Side-chain swaps in a nanobody directed at a bacterial HicB-like antitoxin

A helical glutamate, held by hydrogen bonds from the binder's CDR2 loop, stood out in the modelled site on the target, a bacterial protein containing a HicB-like antitoxin domain. A hydrophobic patch lay beside it, and further glutamates lined a nearby strand and its flanking loops. The binder was a nanobody of 119 residues.

Target sequence: MNENYIYPIKIKKEEGVFLITFPDFPEQMTEAEEESGVIRSAQEVLALCIIENEEQGIENPEPSMESALELEKGEKIVYVHVWMPYFRTITKEIYVKKTLTIPQRLDLLAKEKNINFSAVLVNGLKQELGLIDVQQQALDLARELRQELERFRTVREAFEKDRNTD

Starting nanobody: QVQLVESGGGLVQAGGTLKLSCAASGSISSFNAMAWYRQAPGKQRELVASITILGSTDYADSVKGRFTISKDNAENTLYLRMNSLKPEDTAVYYCKARASIGGRSYPYWGQGTQVTVSS

A model of the two together, with the target as the first chain:
């Protein structure tokens, strides 16, 4: 995953707002109510597009060169830097602090095994609320196992092929 | 079809608090930006607060520190919490959203809700 991206945006003032379009993500459009909000609004859309492509395993496009861009009347080009660690953080679920009491024996045993208390609590709550996709988890594990077996089989076949030809 | 419906307005004494709501008929996560505007009698409509897709906010100087814009994607609702209300805040408050349809950006406005602050 890359941490830094730079993409051009097109900006046009229209009907009291600043319209923003994205040459490298052409189905995307956004706006800012004032000029001071243009860069942040653009960064957010770019970051969301980048995150979506990463999640789907799609490569992000190379940024368009200014010379390849066509401008309509009143449009301006600005290059926008997106620092992904920030945007990945703010798109994650916000965590709240909860103070709880548990039996001392469980506390000691969990600490010995280096258990993440917050992770266990979140998963337990998701289960009680019916928010865990058990079937998807199983499909993900099966896919991972198939990938490991395919890597192993490919290595074995290459090794056996070398032995037979030599 | 997008519809925006404001609620929560009313009469309040100076120094009081109100919370405005704007219910949307589509997922608010599909809107490019959302904002609250207001229009006092005899004045032009003015921007009060705006919020970006990821929650970055901006405020008019006259309301900074007193008003808070927020949104709840799960409840499909935009909010404006107004504290320390002044008679000068008396206006019709409008919810605004913009969405892209067919490569064009379209504004959607609510019907407005009256806020009256008595001295």

Nothing was measured in the laboratory, and all structures and outcomes were computed. Residues were numbered sequentially along each chain, not by an antibody scheme.

At the start, binder Thr52 and the backbone of Ile53 and Leu54 hydrogen-bonded to that glutamate, target Glu44. Binder Asn32 in CDR1 lay against target Met29, Thr30 and Glu31, while binder Lys96 in CDR3 formed a salt bridge with target Glu33. Each mutant added two swaps to the best design so far, so its outcome belonged to the pair.

(1) Grafting p.Leu54Tyr + p.Ser105Gln onto the starting design greatly loosened its predicted grip on the target. Binder Leu54 had rested against target Glu44, Leu48, Ile90 and Thr91, and Ser105 in CDR3 had hydrogen-bonded to target Glu31. The mutant could not be placed reliably, so a poor fit of the larger, more polar tyrosine remained only an inference.

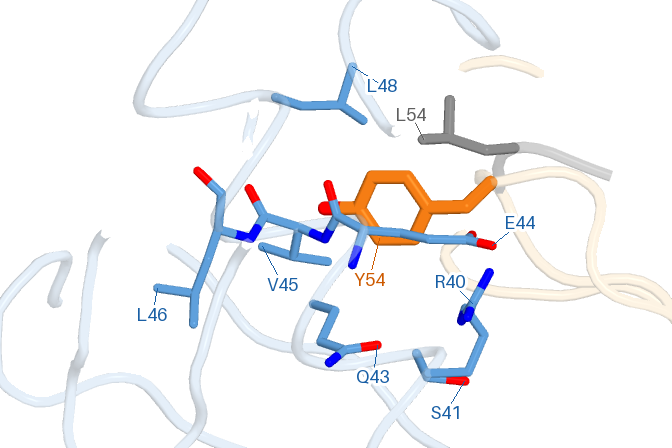
The p.Leu54Tyr swap laid onto the earlier pose near target Glu44, Val45 and Leu48, with the old side chain gray, the new one orange and target residues blue. In every panel, a dashed line is a polar contact in that particular model; some don't hold up in repeat predictions, and the text doesn't count them.

(2) The binder with p.Lys96Arg + p.Arg98Lys was predicted to be a far weaker hit than the starting design. In CDR3, Lys96 had paired with target Glu33, and Arg98 had touched target Val17 and Glu31. No dependable complex emerged. Both swaps preserved positive charge, which suggested that side-chain length or shape mattered at one or both positions.

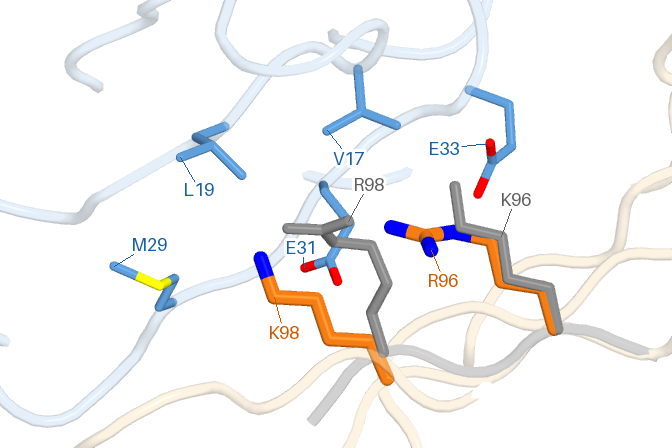
The p.Lys96Arg + p.Arg98Lys swaps laid onto the earlier pose beside target Val17, Glu31 and Glu33.

(3) Mutant p.Leu54Val + p.Ser56Gly behaved in the model as a severely compromised binder. Its placement was too uncertain to show new contacts. The shorter valine may have fallen short of the hydrophobic patch, while glycine removed the CDR2 side chain that had leaned on target Arg40.

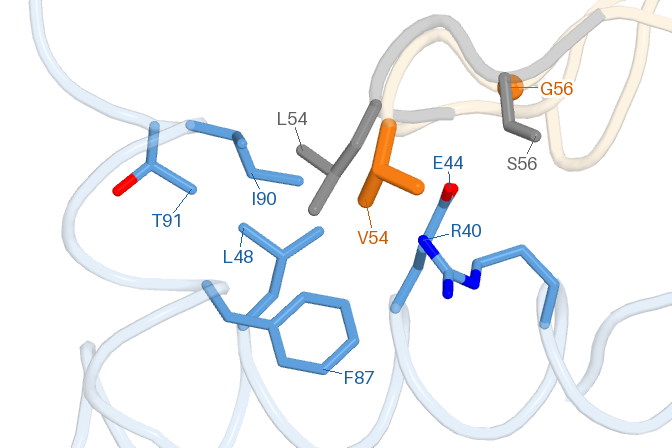
The p.Leu54Val + p.Ser56Gly swaps laid onto the earlier pose with target Arg40, Glu44, Leu48 and Ile90.

(4) With p.Leu54Thr + p.Arg98Gln, the binder was expected to bind far less avidly. Again, no trustworthy pose was found. Threonine offered less nonpolar surface to target Leu48 and Ile90, and glutamine removed a positive charge near target Glu31, so either could have contributed.

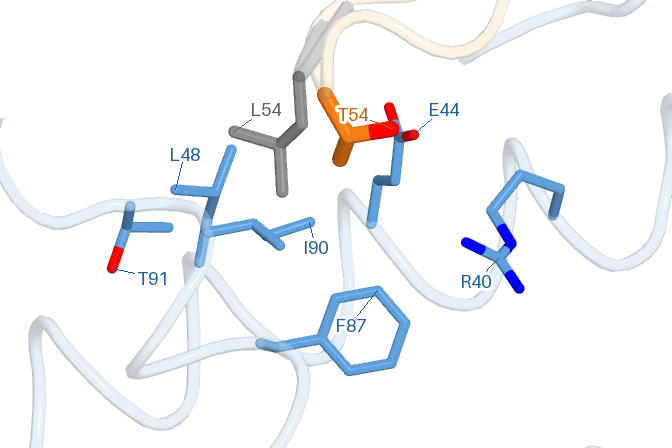
The p.Leu54Thr swap laid onto the earlier pose among target Glu44, Leu48, Phe87 and Ile90.

(5) When introduced into the starting design, p.Ala33Pro + p.Leu54Phe impaired predicted binding. Binder Phe54 kept leucine's contacts and added target Phe87, and Pro33 in CDR1 pressed against target Glu31, which alanine had only grazed. However, the pose shifted, and binder Asn32 lost its hydrogen bond to target Glu31. Accommodating the bulky ring or the rigid proline may have cost more than the extra packing returned.

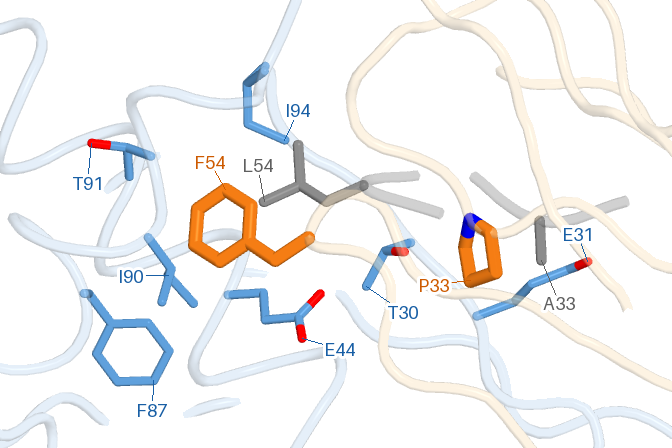
The p.Ala33Pro + p.Leu54Phe swaps with target Glu31, Glu44, Phe87 and Ile90.

(6) The p.Asp58Trp + p.Arg98Tyr mutant was predicted to associate about as readily as the starting design. In CDR2, Trp58 replaced a like-charge approach to target Glu34 with packing and a hydrogen bond. Binder Tyr98 lay across target Leu19, Met29 and Thr30 and hydrogen-bonded to Glu31. In the shifted pose, binder Asn32 and Tyr37 exchanged old hydrogen bonds for new ones. Gains and losses apparently balanced, and the starting design was retained.

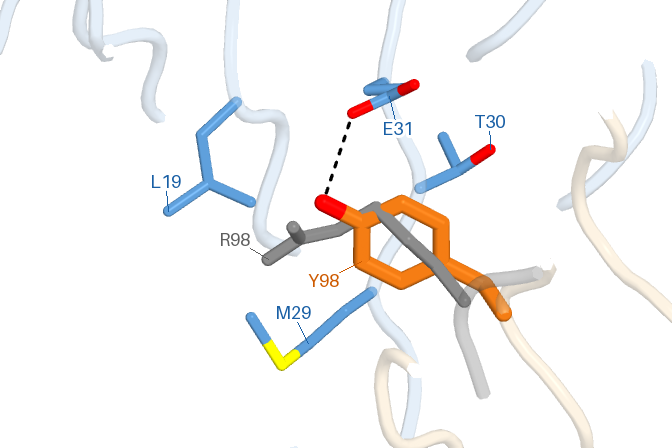
The p.Arg98Tyr swap with target Leu19, Met29, Thr30 and Glu31, the old binder laid onto the new pose.

(7) Grafting p.Ala33Arg + p.Tyr106Glu onto the starting design improved its predicted grip. Where alanine had scarcely reached the target, binder Arg33 hydrogen-bonded to target Ser41 and the backbone of Glu31. The pose moved, bringing binder Lys96 into a salt bridge with target Glu31 and binder Ile53 against target Leu48. Position 106 in CDR3 had no consistent contact before or after, so the long, positive arginine seemed the likelier contributor on this acidic surface. Both swaps were carried forward.

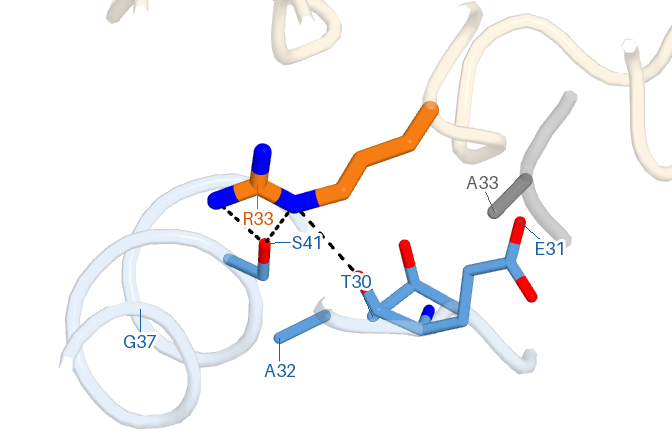
The p.Ala33Arg swap with target Glu31, Ala32 and Ser41.

(8) The binder with p.Ile101Arg + p.Gly102Arg was a stronger predicted hit than the best design so far. Neither CDR3 position had engaged the target steadily, and both now formed backbone-to-backbone hydrogen bonds with target Glu27. Such bonds need no particular side chain, but the added positive charge may have drawn the loop toward this glutamate. Binder Asn32 gained contacts with target Gln28 and Val45, although binder Tyr37 and Ile53 lost hydrogen bonds. Both swaps were kept.

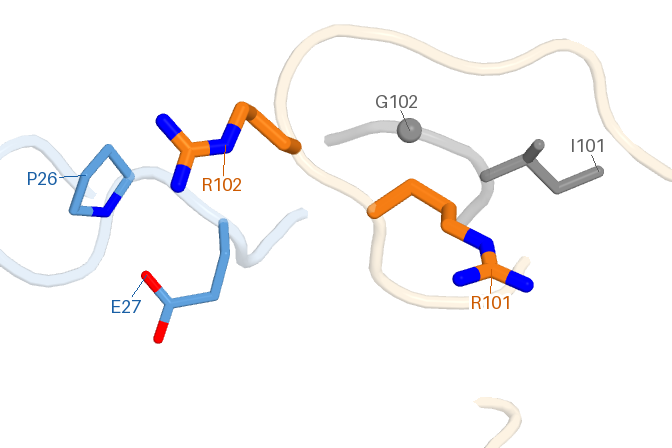
The p.Ile101Arg + p.Gly102Arg swaps by target Pro26 and Glu27, the old binder laid onto the new pose.

(9) Mutant p.Ser29Gly + p.Leu54Ala was modelled as a much poorer binder than the best design so far. Binder Ala54 lost leucine's packing against target Leu48, Phe87, Ile90 and Thr91, along with the backbone hydrogen bond to target Glu44, and the pose shifted. Position 29 in CDR1 made no lasting contact in either form, pointing to the vacated hydrophobic patch as the probable cause.

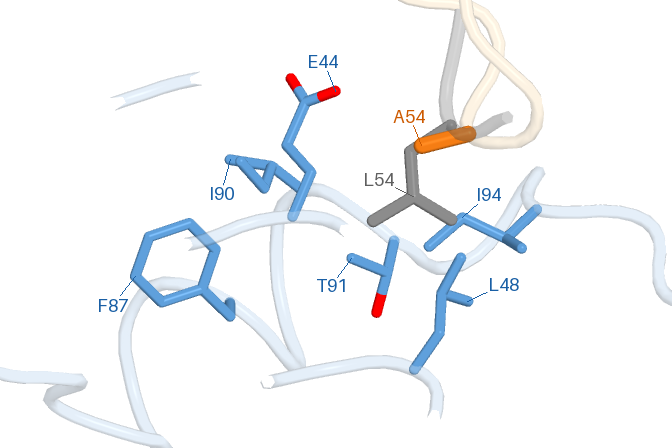
The p.Leu54Ala swap with target Glu44, Leu48, Phe87, Ile90 and Ile94.

(10) With p.Arg33Ala + p.Arg101Ile, the binder was expected to bind less avidly than the best design so far. These reversions cost binder position 33 its hydrogen bonds to target Glu31 and Ser41, and a salt bridge it had by then formed with target Glu33. Binder Ile101 merely brushed target Glu27. The result supported a role for at least one of the two arginines without separating them.

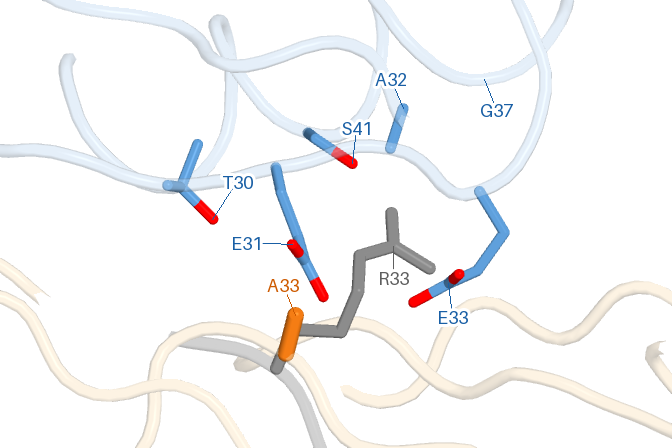
The p.Arg33Ala swap with target Glu31, Glu33 and Ser41.

(11) When introduced into the best design so far, p.Asn32Val + p.Ala99Asn impaired computed binding. Binder Val32 still sat against target Thr30 and Val45 but lacked asparagine's hydrogen bonds to target Gln28 and the Met29 backbone. Position 99 in CDR3 gave up only a faint contact with target Met29. Losing the polar group at binder position 32 was therefore the more plausible explanation.

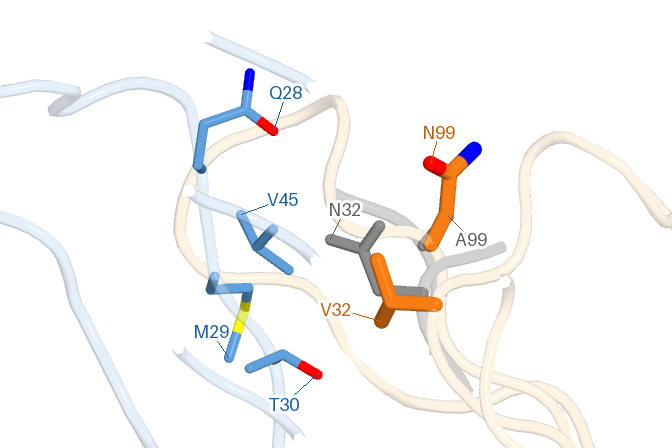
The p.Asn32Val + p.Ala99Asn swaps with target Gln28, Met29, Thr30 and Val45.

(12) The p.Arg33Leu + p.Gly103Ser mutant was predicted to associate less readily than the best design so far. Binder Leu33 maintained packing against target Glu31 but made neither arginine's salt bridge nor its hydrogen bonds. Ser103 in CDR3 only skimmed target Thr21, Glu27 and Met29. Nonpolar bulk thus appeared to be no substitute for arginine's charged tip.

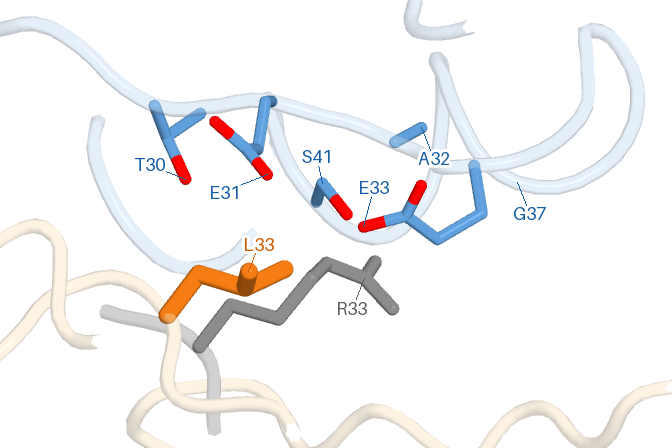
The p.Arg33Leu swap with target Glu31, Glu33 and Ser41.

(13) Grafting p.Thr52Asp + p.Ser56Asn onto the best design so far sharply loosened its modelled grip. Binder Asp52 put a negative charge beside target Glu44, where threonine had made a hydrogen bond. The pose shifted, and binder Leu54 lost its backbone bond to that glutamate. Since binder Asn56 preserved serine's hydrogen bond to target Glu44, repulsion from the aspartate was the likelier cause.

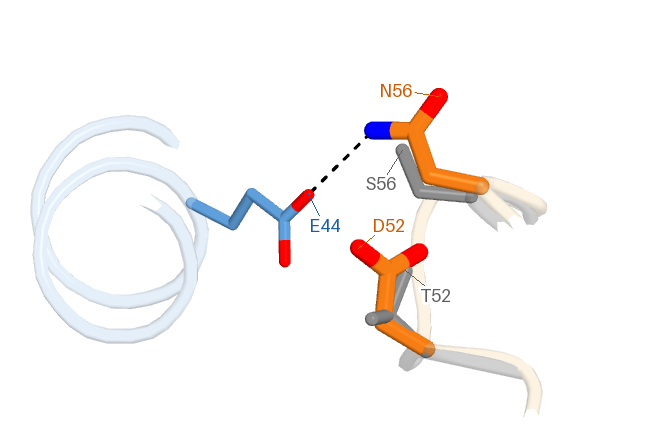
The p.Thr52Asp + p.Ser56Asn swaps beside target Glu44, the old binder laid onto the new pose.

(14) The binder with p.Lys96Leu + p.Arg101Lys was a far weaker predicted hit than the best design so far. No credible pose was available to explain the decline. Leucine could not have retained the salt bridge to target Glu31, whereas lysine could in principle have kept the backbone bond to target Glu27, so suspicion fell mainly on binder position 96.

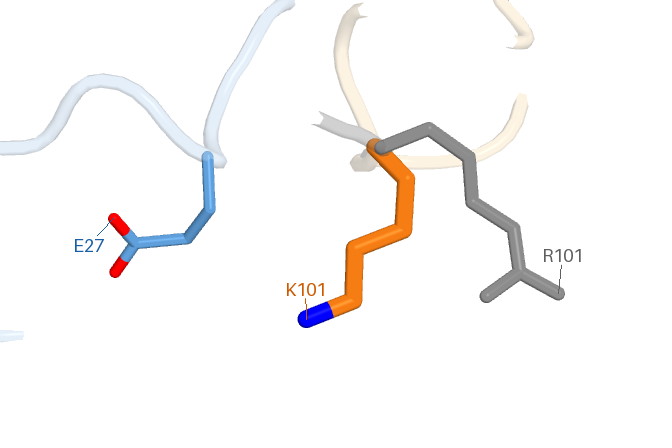
The p.Arg101Lys swap laid onto the earlier pose next to target Glu27.

(15) Mutant p.Asn32Thr + p.Thr52Ser behaved in the prediction as an improved binder relative to the best design so far. Binder Thr32 gave up the bond to target Gln28 but kept the Met29 backbone bond and the packing against Thr30 and Val45. It also added side-chain and backbone hydrogen bonds to target Thr30, suggesting that a short hydroxyl side chain suited this strand. Binder Ser52 retained the hydrogen bond to target Glu44 with less packing. Both swaps were carried forward.

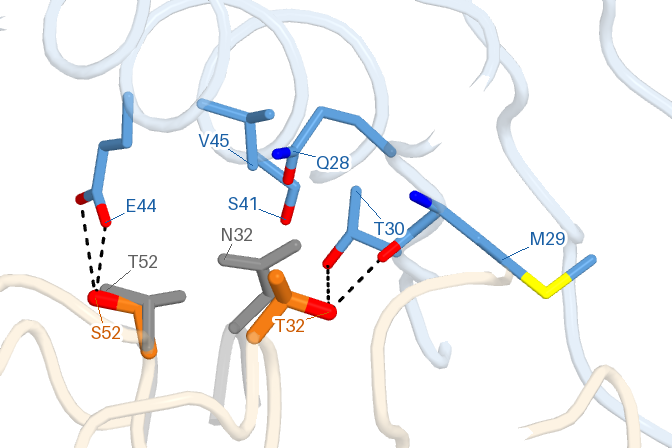
The p.Asn32Thr + p.Thr52Ser swaps with target Met29, Thr30, Glu44 and Val45.

(16) With p.Lys96Tyr + p.Arg98Leu, the binder was expected to bind much less avidly than the best design so far. Both basic CDR3 residues had formed salt bridges with target Glu31. Binder Tyr96 offered only a hydrogen bond and Leu98 only packing. As the pose shifted, binder Arg33 paired with target Glu31 and released target Ser41, which apparently did not compensate for the missing charges.

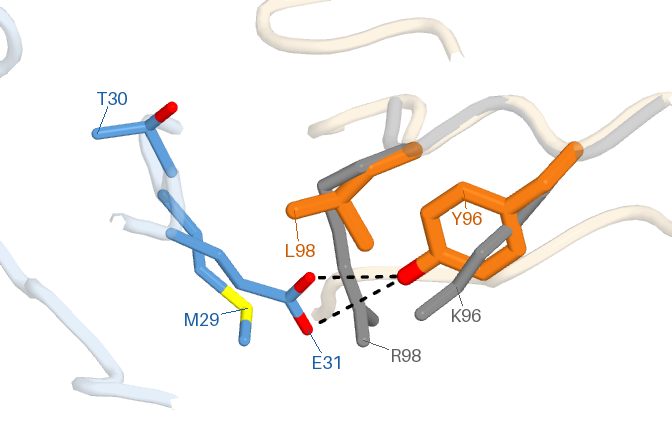
The p.Lys96Tyr + p.Arg98Leu swaps with target Met29, Thr30 and Glu31, the old binder laid onto the new pose.

The best design overall was mutant 15, which carried p.Asn32Thr + p.Ala33Arg + p.Thr52Ser + p.Ile101Arg + p.Gly102Arg + p.Tyr106Glu. It was predicted to bind far better than the starting nanobody, and its interface was modelled with confidence.

Final nanobody: QVQLVESGGGLVQAGGTLKLSCAASGSISSFTRMAWYRQAPGKQRELVASISILGSTDYADSVKGRFTISKDNAENTLYLRMNSLKPEDTAVYYCKARASRRGRSEPYWGQGTQVTVSS

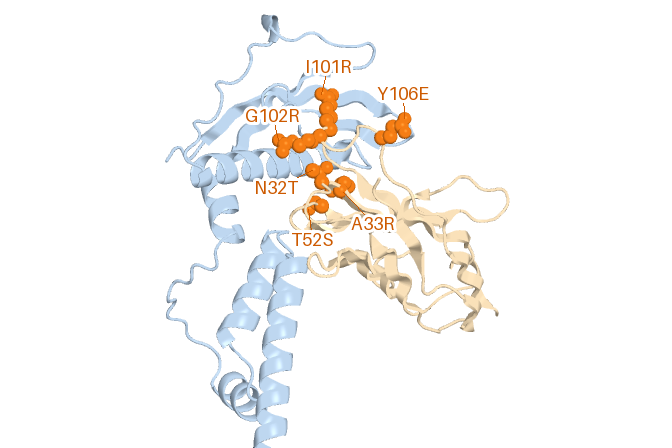
The whole final complex, with the target pale blue, the binder pale orange and side chains that differ from the start as orange spheres.

Overall, the predictions favored positive binder side chains facing the target's acidic strand and loops. In the final model, binder Arg33 reached target Glu33 and Ser41, binder Lys96 and Arg98 paired with target Glu31, and binder Arg101 and Arg102 engaged target Glu27. Small hydroxyl side chains were favored at binder position 32, against target Met29 and Thr30, and at position 52, against target Glu44. Leucine was favored at binder position 54, where it covered target Leu48, Phe87 and Ile90 while its backbone held Glu44.

With the caution that swaps always came in pairs, the predictions disfavored smaller or aromatic residues at binder position 54, an acid at 52, nonpolar side chains at 32 or 33, and every replacement tried for Lys96. Loss of binder Arg98 was tolerated only in the mutant combining tyrosine there with Trp58. The favored binder thus set a leucine in the hydrophobic patch and met the surrounding glutamates with hydrogen-bond donors and well-placed positive charges.